# Side-chain changes in a nanobody against a Dinghuibacter YHS domain protein

The site on this target, a YHS domain-containing protein from Dinghuibacter, posed an awkward chemical problem. It consisted largely of loops, with a central stretch of cysteine, methionine, proline and glycine that offered few side chains for hydrogen bonding. A binder had to fit nonpolar surface and exposed backbone while accommodating charged residues around the rim.

Target sequence, possibly one domain of the protein: MKQLLTAGALVLMLASCFTPDKQPVATPSSNNMDTVKTYAVSLLDNTKDPFCGMPAGAGMTDTIHLNGKVIGFCSKECKEGFLKDPKGHPVTYK

Starting nanobody: QVQLVESGGGLVQAGGSLRLSCAASGSISSDYSVGWYRQAPGKQRDFLAVITPSGSTLYADSVKGRFTISRDNAKNTAYLQMNSLKVEDTAVYYCAAGNPSYDGYFYWGQGTQVTVSS

The predicted pose of the binder on its target:
């Protein structure tokens, strides 16, 4: 029986703290998303889509102007849902 | 850093079902909301569903009653169960995760194709 397998000795690296190169922050993996135009967060007065709750940084693709504010939505469907019942979906402003 | 990977897409006949998974390679902490979206060629991105950290859910009217979002925080995974699929559901499906308490950072998956044939 003399199988002195030191193969295990080489695997001790790695589990570790390697920071992945620039993991996609909604960019490289979103090649299918390249056609989705989004508003810069600085142009929006809300911090999150009032219908679905997603943060403004998720990429707001639609807006309305309401009482001098620019309110961003993550999709047309969220804007339509908000407009059906604005009181039921309070806007969180910056 | 979080990396999201969708799986479970494919070809299915109308009336059929699929379950999509959105697995995170980092912590989808209990503070993150997870959402599902889709985009068909030449169309805008559509919202489908979101599940909050507390487990509350919200659905787009177009999928309410047919789609169910859920999450398993122990597995860092969210799911979209899609029943009664229609040809109009054909699209690339994306999951997204974000922490509303942060400055709007949000993570997107690469997308998974769902094709519904008649």
């Amino acid at each position: 029986m003399k199988q002195l397998l030191t193969a295990g000795a080489l695997v001790l690296m790695l589990a570790s703290c390697f920071t992945p190169d620039k993991q996609p922050v909604a960019t490289p993996s979103s090649n299918n998303m390249d056609t989705v135009k989004t508003y810069a967060v600085s142009l929006l007065d809300n911090t999150k889509d009032p219908f679905c709750g997603m943060p403004a940084g998720a990429g707001m693709t639609d807006t309305i102007h309401l009482n001098g504010k620019v309110i961003g939505f993550c999709s047309k469907e969220c804007k339509e849902g908000f407009l059906k019942d604005p009181k039921g979906h309070p806007v969180t402003y910056k | 850093q979080v990396q999201l990977v969708e799986s479970g897409g494919g070809l299915v006949q109308a009336g059929g079902s699929l379950r999509l998974s959105c697995a995170a390679s980092g912590s989808i902490s209990s503070d993150y909301s997870v959402g599902w979206y889709r985009q068909a060629p030449g169309k805008q991105r559509d919202f489908l569903a979101v599940i909050t950290p507390s487990g509350s859910t919200l659905y787009a009217d177009s999928v309410k009653g047919r789609f169910t979002i859920s999450r398993d925080n122990a597995k860092n995974t969210a799911y979209l169960q899609m029943n009664s699929l229609k040809v109009e559901d054909t699209a690339v499906y994306y999951c997204a995760a974000g922490n509303p308490s942060y400055d709007g950072y949000f993570y997107w998956g690469q997308g998974t194709q769902v094709t519904v044939s008649s």

All structures and effects described here were computed, and none was measured. Residues are numbered sequentially along each chain, without an antibody numbering scheme.

The starting nanobody relied heavily on its framework. Its Y37 lay against target M54 and C74, and its F47 against F51, C52 and C78. Binder R45 hydrogen-bonded to the backbone of G59 and C74, while binder D61 formed a salt bridge with K84. Each mutant was built from and compared with the reference, the best design up to that point. All changes were to the binder.

## G104M/F106Y

In CDR3, G104 grazed target P55, and F106 rested on M54, P55 and A58. With both replaced, predicted binding was much weaker. The mutant had no reliable pose, so neither the added bulk nor the new hydroxyl could be singled out.

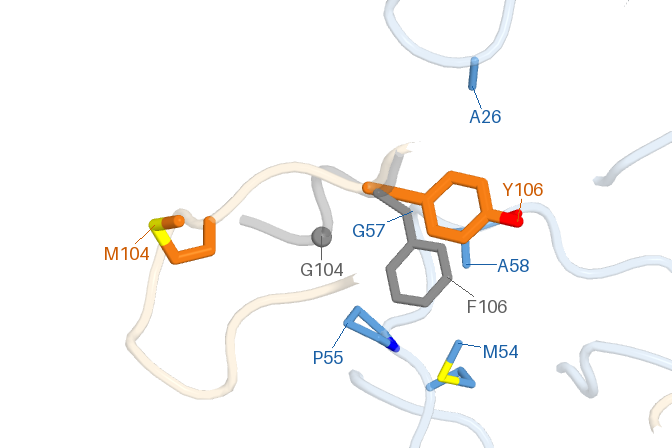
G104M/F106Y laid onto the earlier design's pose near target M54, P55 and A58, with old side chains gray, new ones orange and target residues blue. Only one of the repeated predictions is pictured each time, with dashes for its possible hydrogen bonds; the text follows the consensus of the predictions, so the two can differ.

## S33L

S33 in CDR1 had no consistent contact with the target. Leucine there gave far lower predicted affinity and was dropped. The complex could not be placed with confidence, and the contacts did not explain why.

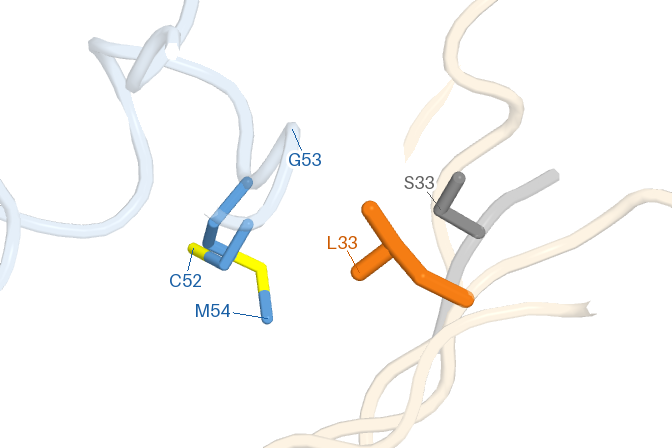
S33L with target C52, G53 and M54.

## Y59H/F106H

Y59 in CDR2 brushed target F51, while F106 covered M54, P55 and A58. Predicted binding was far weaker with histidine at both, and the starting design remained the reference. No dependable pose emerged. A polar ring may have suited the nonpolar patch poorly, though the two changes were not separated.

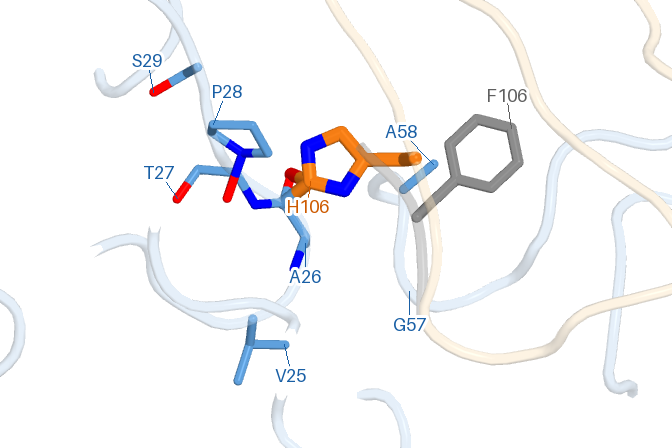
F106H with target V25 through S29, G57 and A58.

## D103T/F106W

D103 in CDR3 lacked a stable contact, and F106 lay on target M54, P55 and A58. This pair raised predicted affinity and became the reference. In a shifted pose, W106 covered G53, M54 and P55, and T103 lightly touched T47 and P55. Binder D46, L58 and Y94 also gained packing on E77, H89 and P28, respectively. The broader ring and the removal of a charge could each have helped.

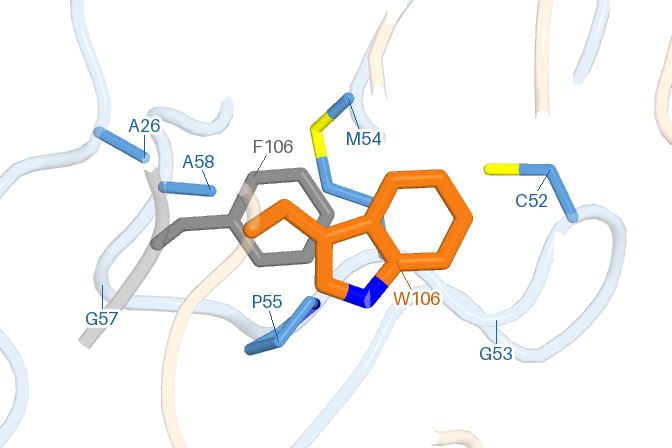
F106W with target C52 through P55, G57 and A58.

## V50H/G104D

V50 in CDR2 sat against target C52, and G104 skimmed Q23 and P55. The mutant had weaker predicted binding and was set aside. H50 hardly reached C52, D104 found no regular partner, and binder L58 lost H89. Trading a compact nonpolar contact for a polar ring was one plausible cost.

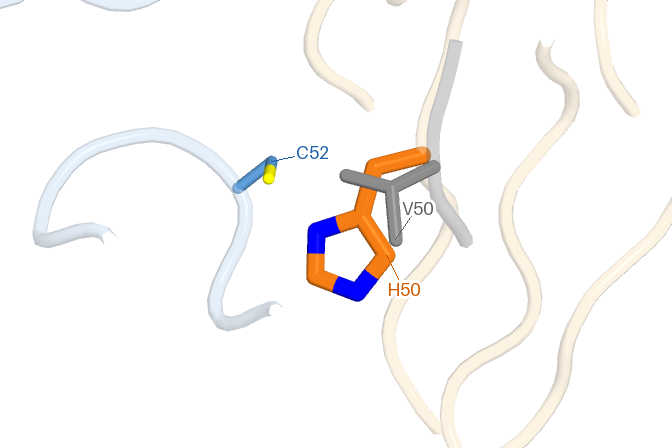
V50H with target C52.

## Y59N/G104L

Both old residues made only glancing contacts, Y59 with target F51 and G104 with Q23 and P55. Predicted affinity fell sharply, leaving the reference in place. L104 packed on Q23 and N59 had no lasting contact. The pose moved, bringing binder F47 off F51 and onto S75. Glycine may have allowed a loop shape that larger residues disfavored, but position 104 was never changed alone.

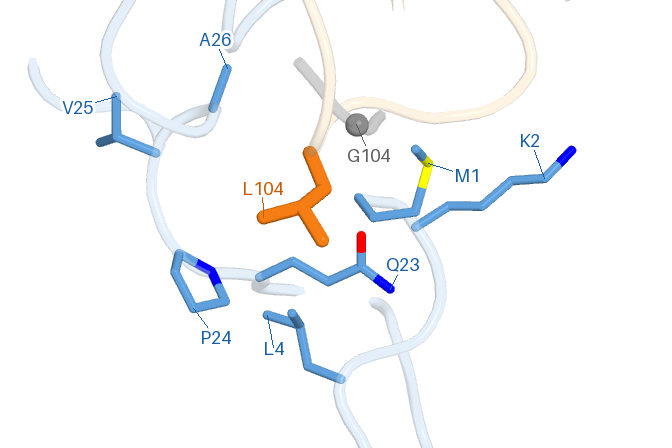
G104L with target Q23 through A26, the old binder laid onto the new pose.

## T103N

T103 lay at the edge of target T47 and P55. Asparagine left predicted binding about the same, so threonine stayed. N103 hydrogen-bonded to T47, and the shifted pose let binder S33 bond to the C52 backbone, while F47 left F51 and D46 left E77. Gains and losses apparently balanced.

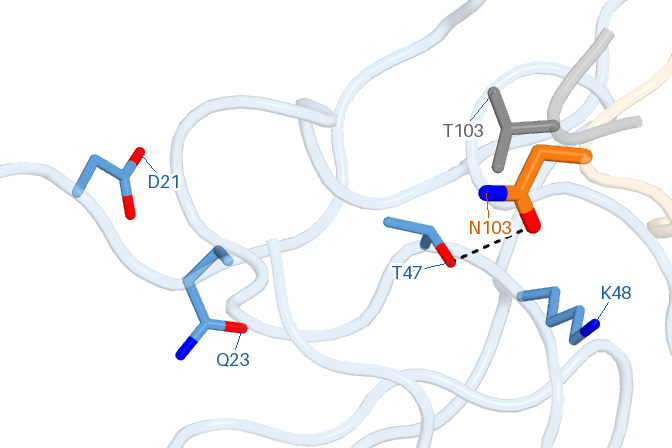
T103N with target D21, Q23, T47 and K48.

## G98F

G98 in CDR3 had no side chain and no persistent target contact. Phenylalanine made predicted binding much stronger, and this mutant became the reference. The ring spread across target C52, G53, M54 and P55. As the pose adjusted, W106 gave up G53 and M54 to lie on P55, G57 and A58. Binder T103 packed on T47 and K48, and the F47 backbone bonded to E77.

The likely reason was shape as much as hydrophobicity. A target glycine leaves backbone exposed, and a flat ring can cover it while meeting the sulfur-containing side chains on either side.

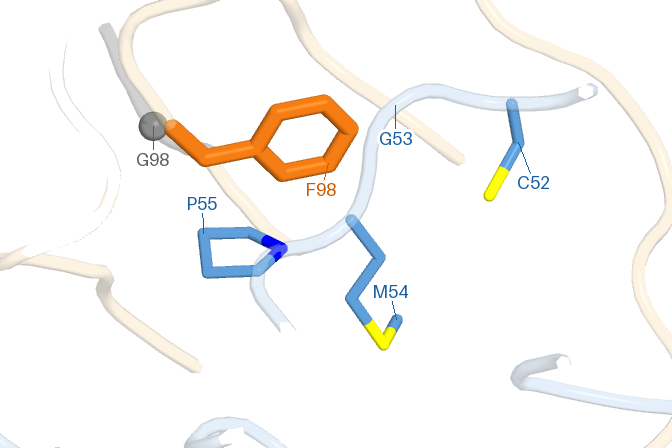
G98F with target C52 through P55, the old binder laid onto the new pose.

## W106G

W106 now rested on target P55, G57 and A58. Removing its side chain lowered predicted affinity, so tryptophan was kept. G106 held no contact, the pose shifted, and binder T103 lost K48 and P55. The ring seemed both to cover the target and to support the neighboring part of CDR3.

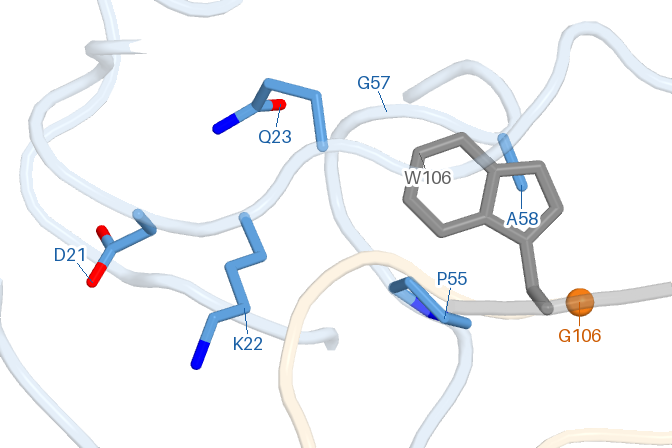
W106G with target P55, G57 and A58.

## L58N

L58 in CDR2 packed against target F51 and H89. Predicted affinity was essentially unchanged with asparagine, which was not adopted. In an altered pose, N58 still packed on F51 and hydrogen-bonded to its backbone, but no longer lay on H89. The new bond may simply have offset the lost packing.

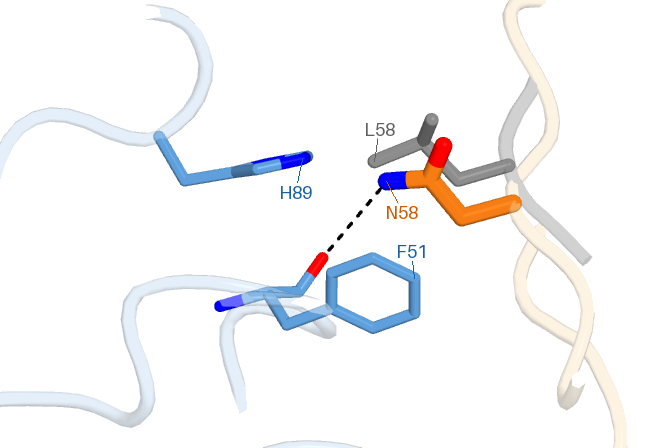
L58N with target F51 and H89.

## L58K

The same leucine, lying on target F51 and H89, was next replaced by lysine. Stronger predicted binding made this the new reference. With a shift in pose, K58 kept both packing contacts and hydrogen-bonded to H89 and the F51 backbone. Its long carbon chain probably did the work of leucine while its amino group added polar bonds, a combination asparagine was too short to supply.

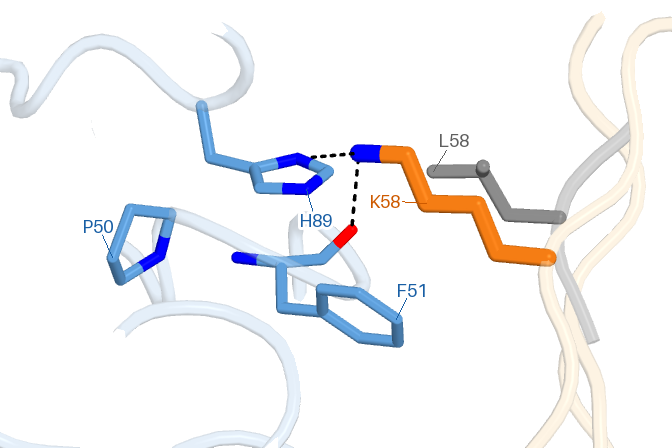
L58K with target P50, F51 and H89.

## V50L/Y59D

V50 contacted target C52, and Y59 just reached F51. Predicted affinity was lower for this pair, and neither change was kept. L50 still met C52, while D59 had no steady partner. In the framework, Y37 lost C74, and F47 lost C52 and its backbone bond to S75. The larger leucine may have crowded these neighbors, although the aspartate could also have contributed.

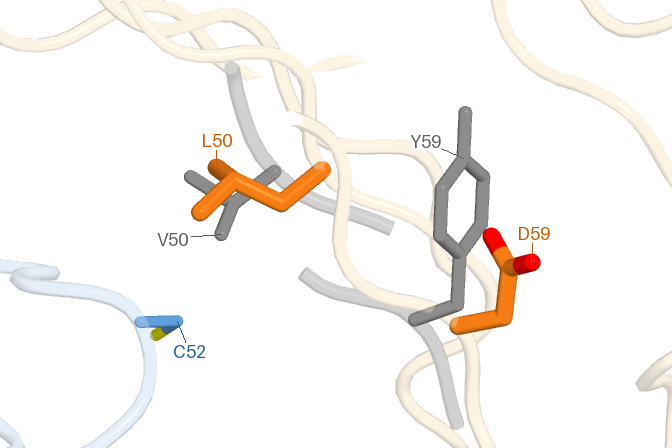
V50L/Y59D with target C52.

## F98S/T103D

F98 covered target C52 through P55, and T103 lay against T47, K48 and P55. Together the changes caused a large drop in predicted affinity and were discarded. Neither new residue held a contact, even with K48 available as an opposite charge for D103. The pose shifted, W106 returned to M54, and V50 lost C52. Given the earlier effect of G98F alone, losing the ring probably explained much of the drop.

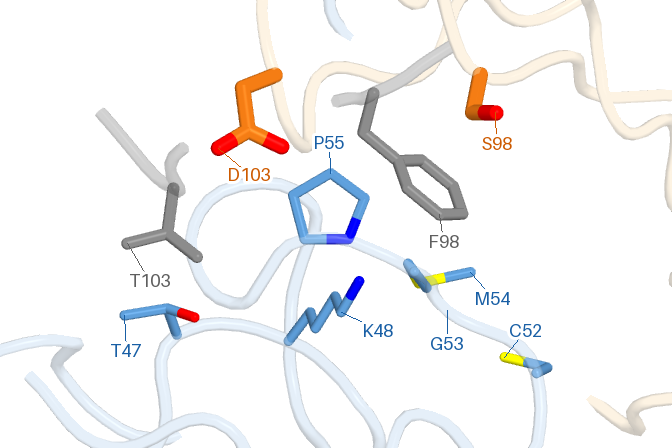
F98S/T103D with target T47, K48 and C52 through P55.

## F98W/Y105Q

F98 lay over target C52 through P55, while Y105 in CDR3 rested on K22, Q23 and P24. Predicted binding scarcely changed, and the reference stood. In a shifted pose, W98 covered G53, M54 and P55 and hydrogen-bonded to the G53 backbone. Q105 only brushed P55, which T103 lost. Either large aromatic appeared workable at 98, unless opposing effects of the two changes had canceled.

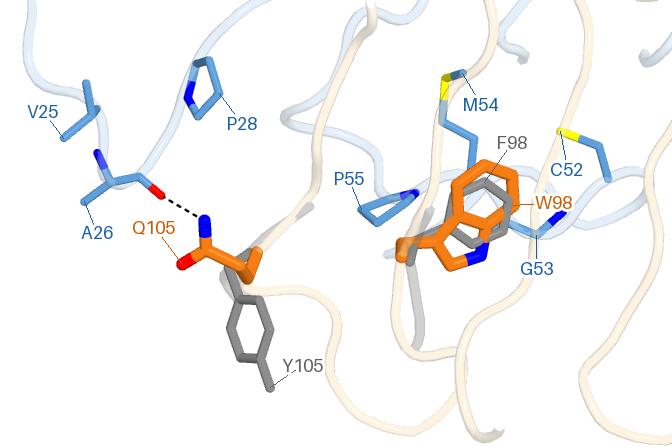
F98W/Y105Q with target V25, A26, P28 and C52 through P55.

## Y105H/W106N

Y105 packed along target K22 through P24, and W106 on P55, G57 and A58. Much weaker predicted binding ruled this mutant out. The pose moved, H105 barely met P55, N106 retained only A58, and T103 lost K48 and P55. Losing tryptophan was a likely cause, but W106G alone had cost less, so the polar replacements may have added a penalty.

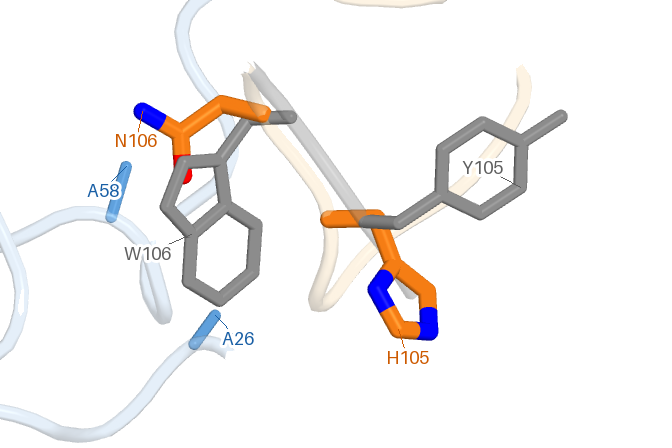
Y105H/W106N with target A26 and A58, the old binder laid onto the new pose.

## W106F

This change restored the original phenylalanine in place of W106, which lay on target P55, G57 and A58. Predicted affinity was lower, and tryptophan stayed. F106 kept those contacts and added A26, yet T103 again lost K48 and P55. Tryptophan's advantage therefore seemed to lie partly in how its bulk positioned the loop.

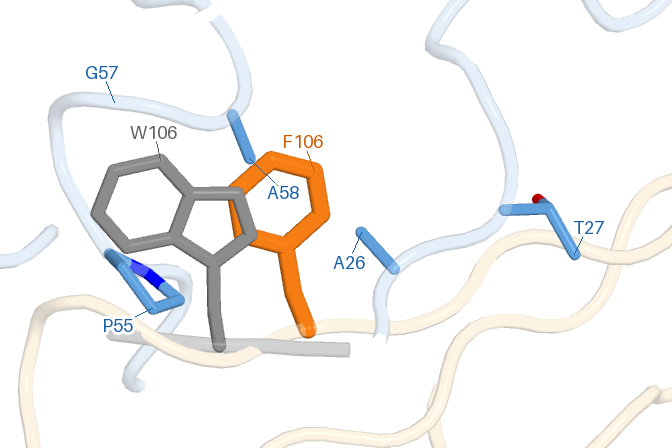
W106F with target A26, T27, P55, G57 and A58.

## Y59R

Y59 had only a marginal contact with target F51. Arginine made no appreciable difference to predicted binding and was not carried forward. R59 grazed F51 in the same way. Tyrosine was evidently dispensable, which cast suspicion on the partner changes in earlier pairs without clearing histidine, asparagine or aspartate at 59.

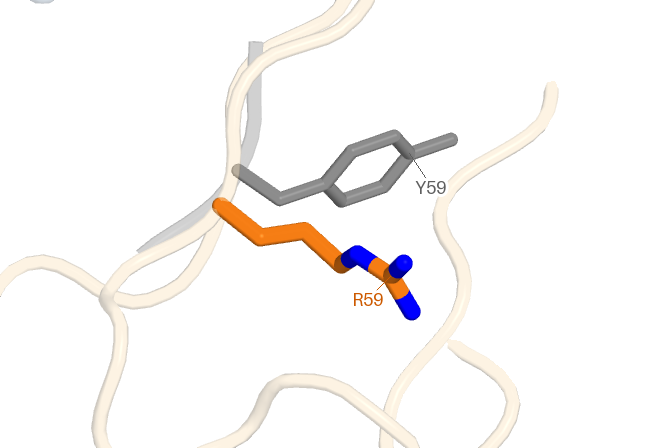
Y59R, with no target residue close enough to be drawn.

## Y107F

Y107 in CDR3 faintly touched target D21. Predicted affinity held about level without its hydroxyl, and the reference was retained. F107 made no consistent contact, suggesting that the touch on D21 had contributed little.

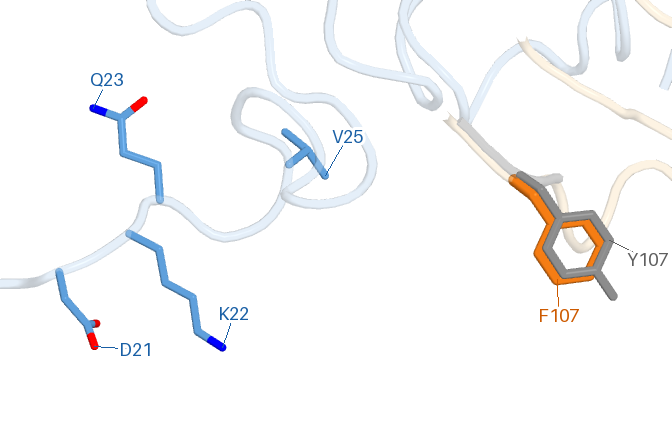
Y107F with target D21, K22, Q23 and V25.

## Y105R

Y105 lay along target K22, Q23 and P24. With arginine, predicted binding was much the same, so tyrosine remained. R105 left that segment and only skimmed P55. As the glutamine mutant had also suggested, this packing probably added little.

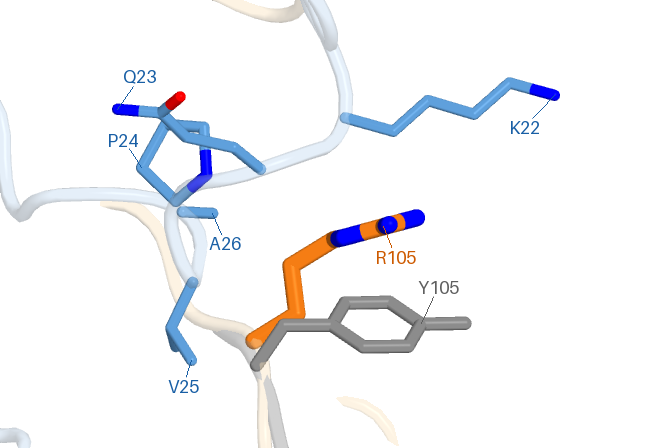
Y105R with target K22 through A26.

## L58K/G98F/D103T/F106W

The best design overall carried these four changes. Its predicted binding was far stronger than that of the starting nanobody, and its interface was modelled with confidence.

Final nanobody: QVQLVESGGGLVQAGGSLRLSCAASGSISSDYSVGWYRQAPGKQRDFLAVITPSGSTKYADSVKGRFTISRDNAKNTAYLQMNSLKVEDTAVYYCAAFNPSYTGYWYWGQGTQVTVSS

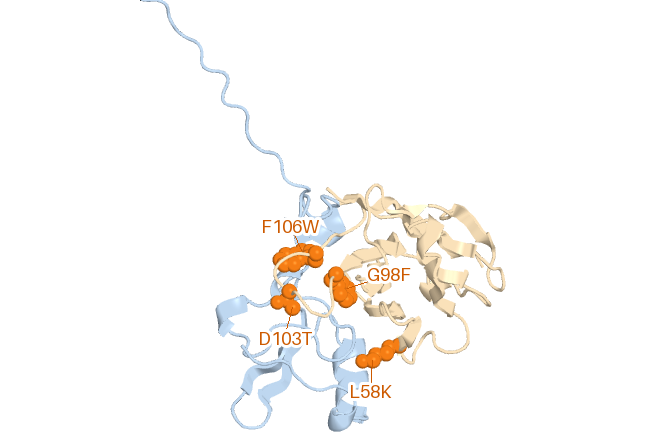
The whole final complex, with the target pale blue, the binder pale orange and side chains that differ from the start shown as orange spheres.

The predictions favored a broad aromatic side chain at binder 98, covering target C52 through P55. Phenylalanine gave the largest gain, and tryptophan was tolerated in a paired change. At 106 they favored tryptophan over P55, G57 and A58, ahead of phenylalanine or glycine. At 58, lysine did best, combining packing and hydrogen bonding at F51 and H89. A small neutral polar residue suited 103, near T47 and K48.

Framework Y37, R45, F47, D61 and W108 formed much of the remaining interface, though none was varied. Binder 59, 105 and 107 each accepted a single change with little predicted effect.

The predictions argued against leucine at 33 and against small or polar replacements for the rings at 98 and 106. They also supported keeping V50 and G104, with less certainty because those were changed only in pairs. Extra hydrogen bonds alone did not raise predicted affinity when packing was lost in exchange.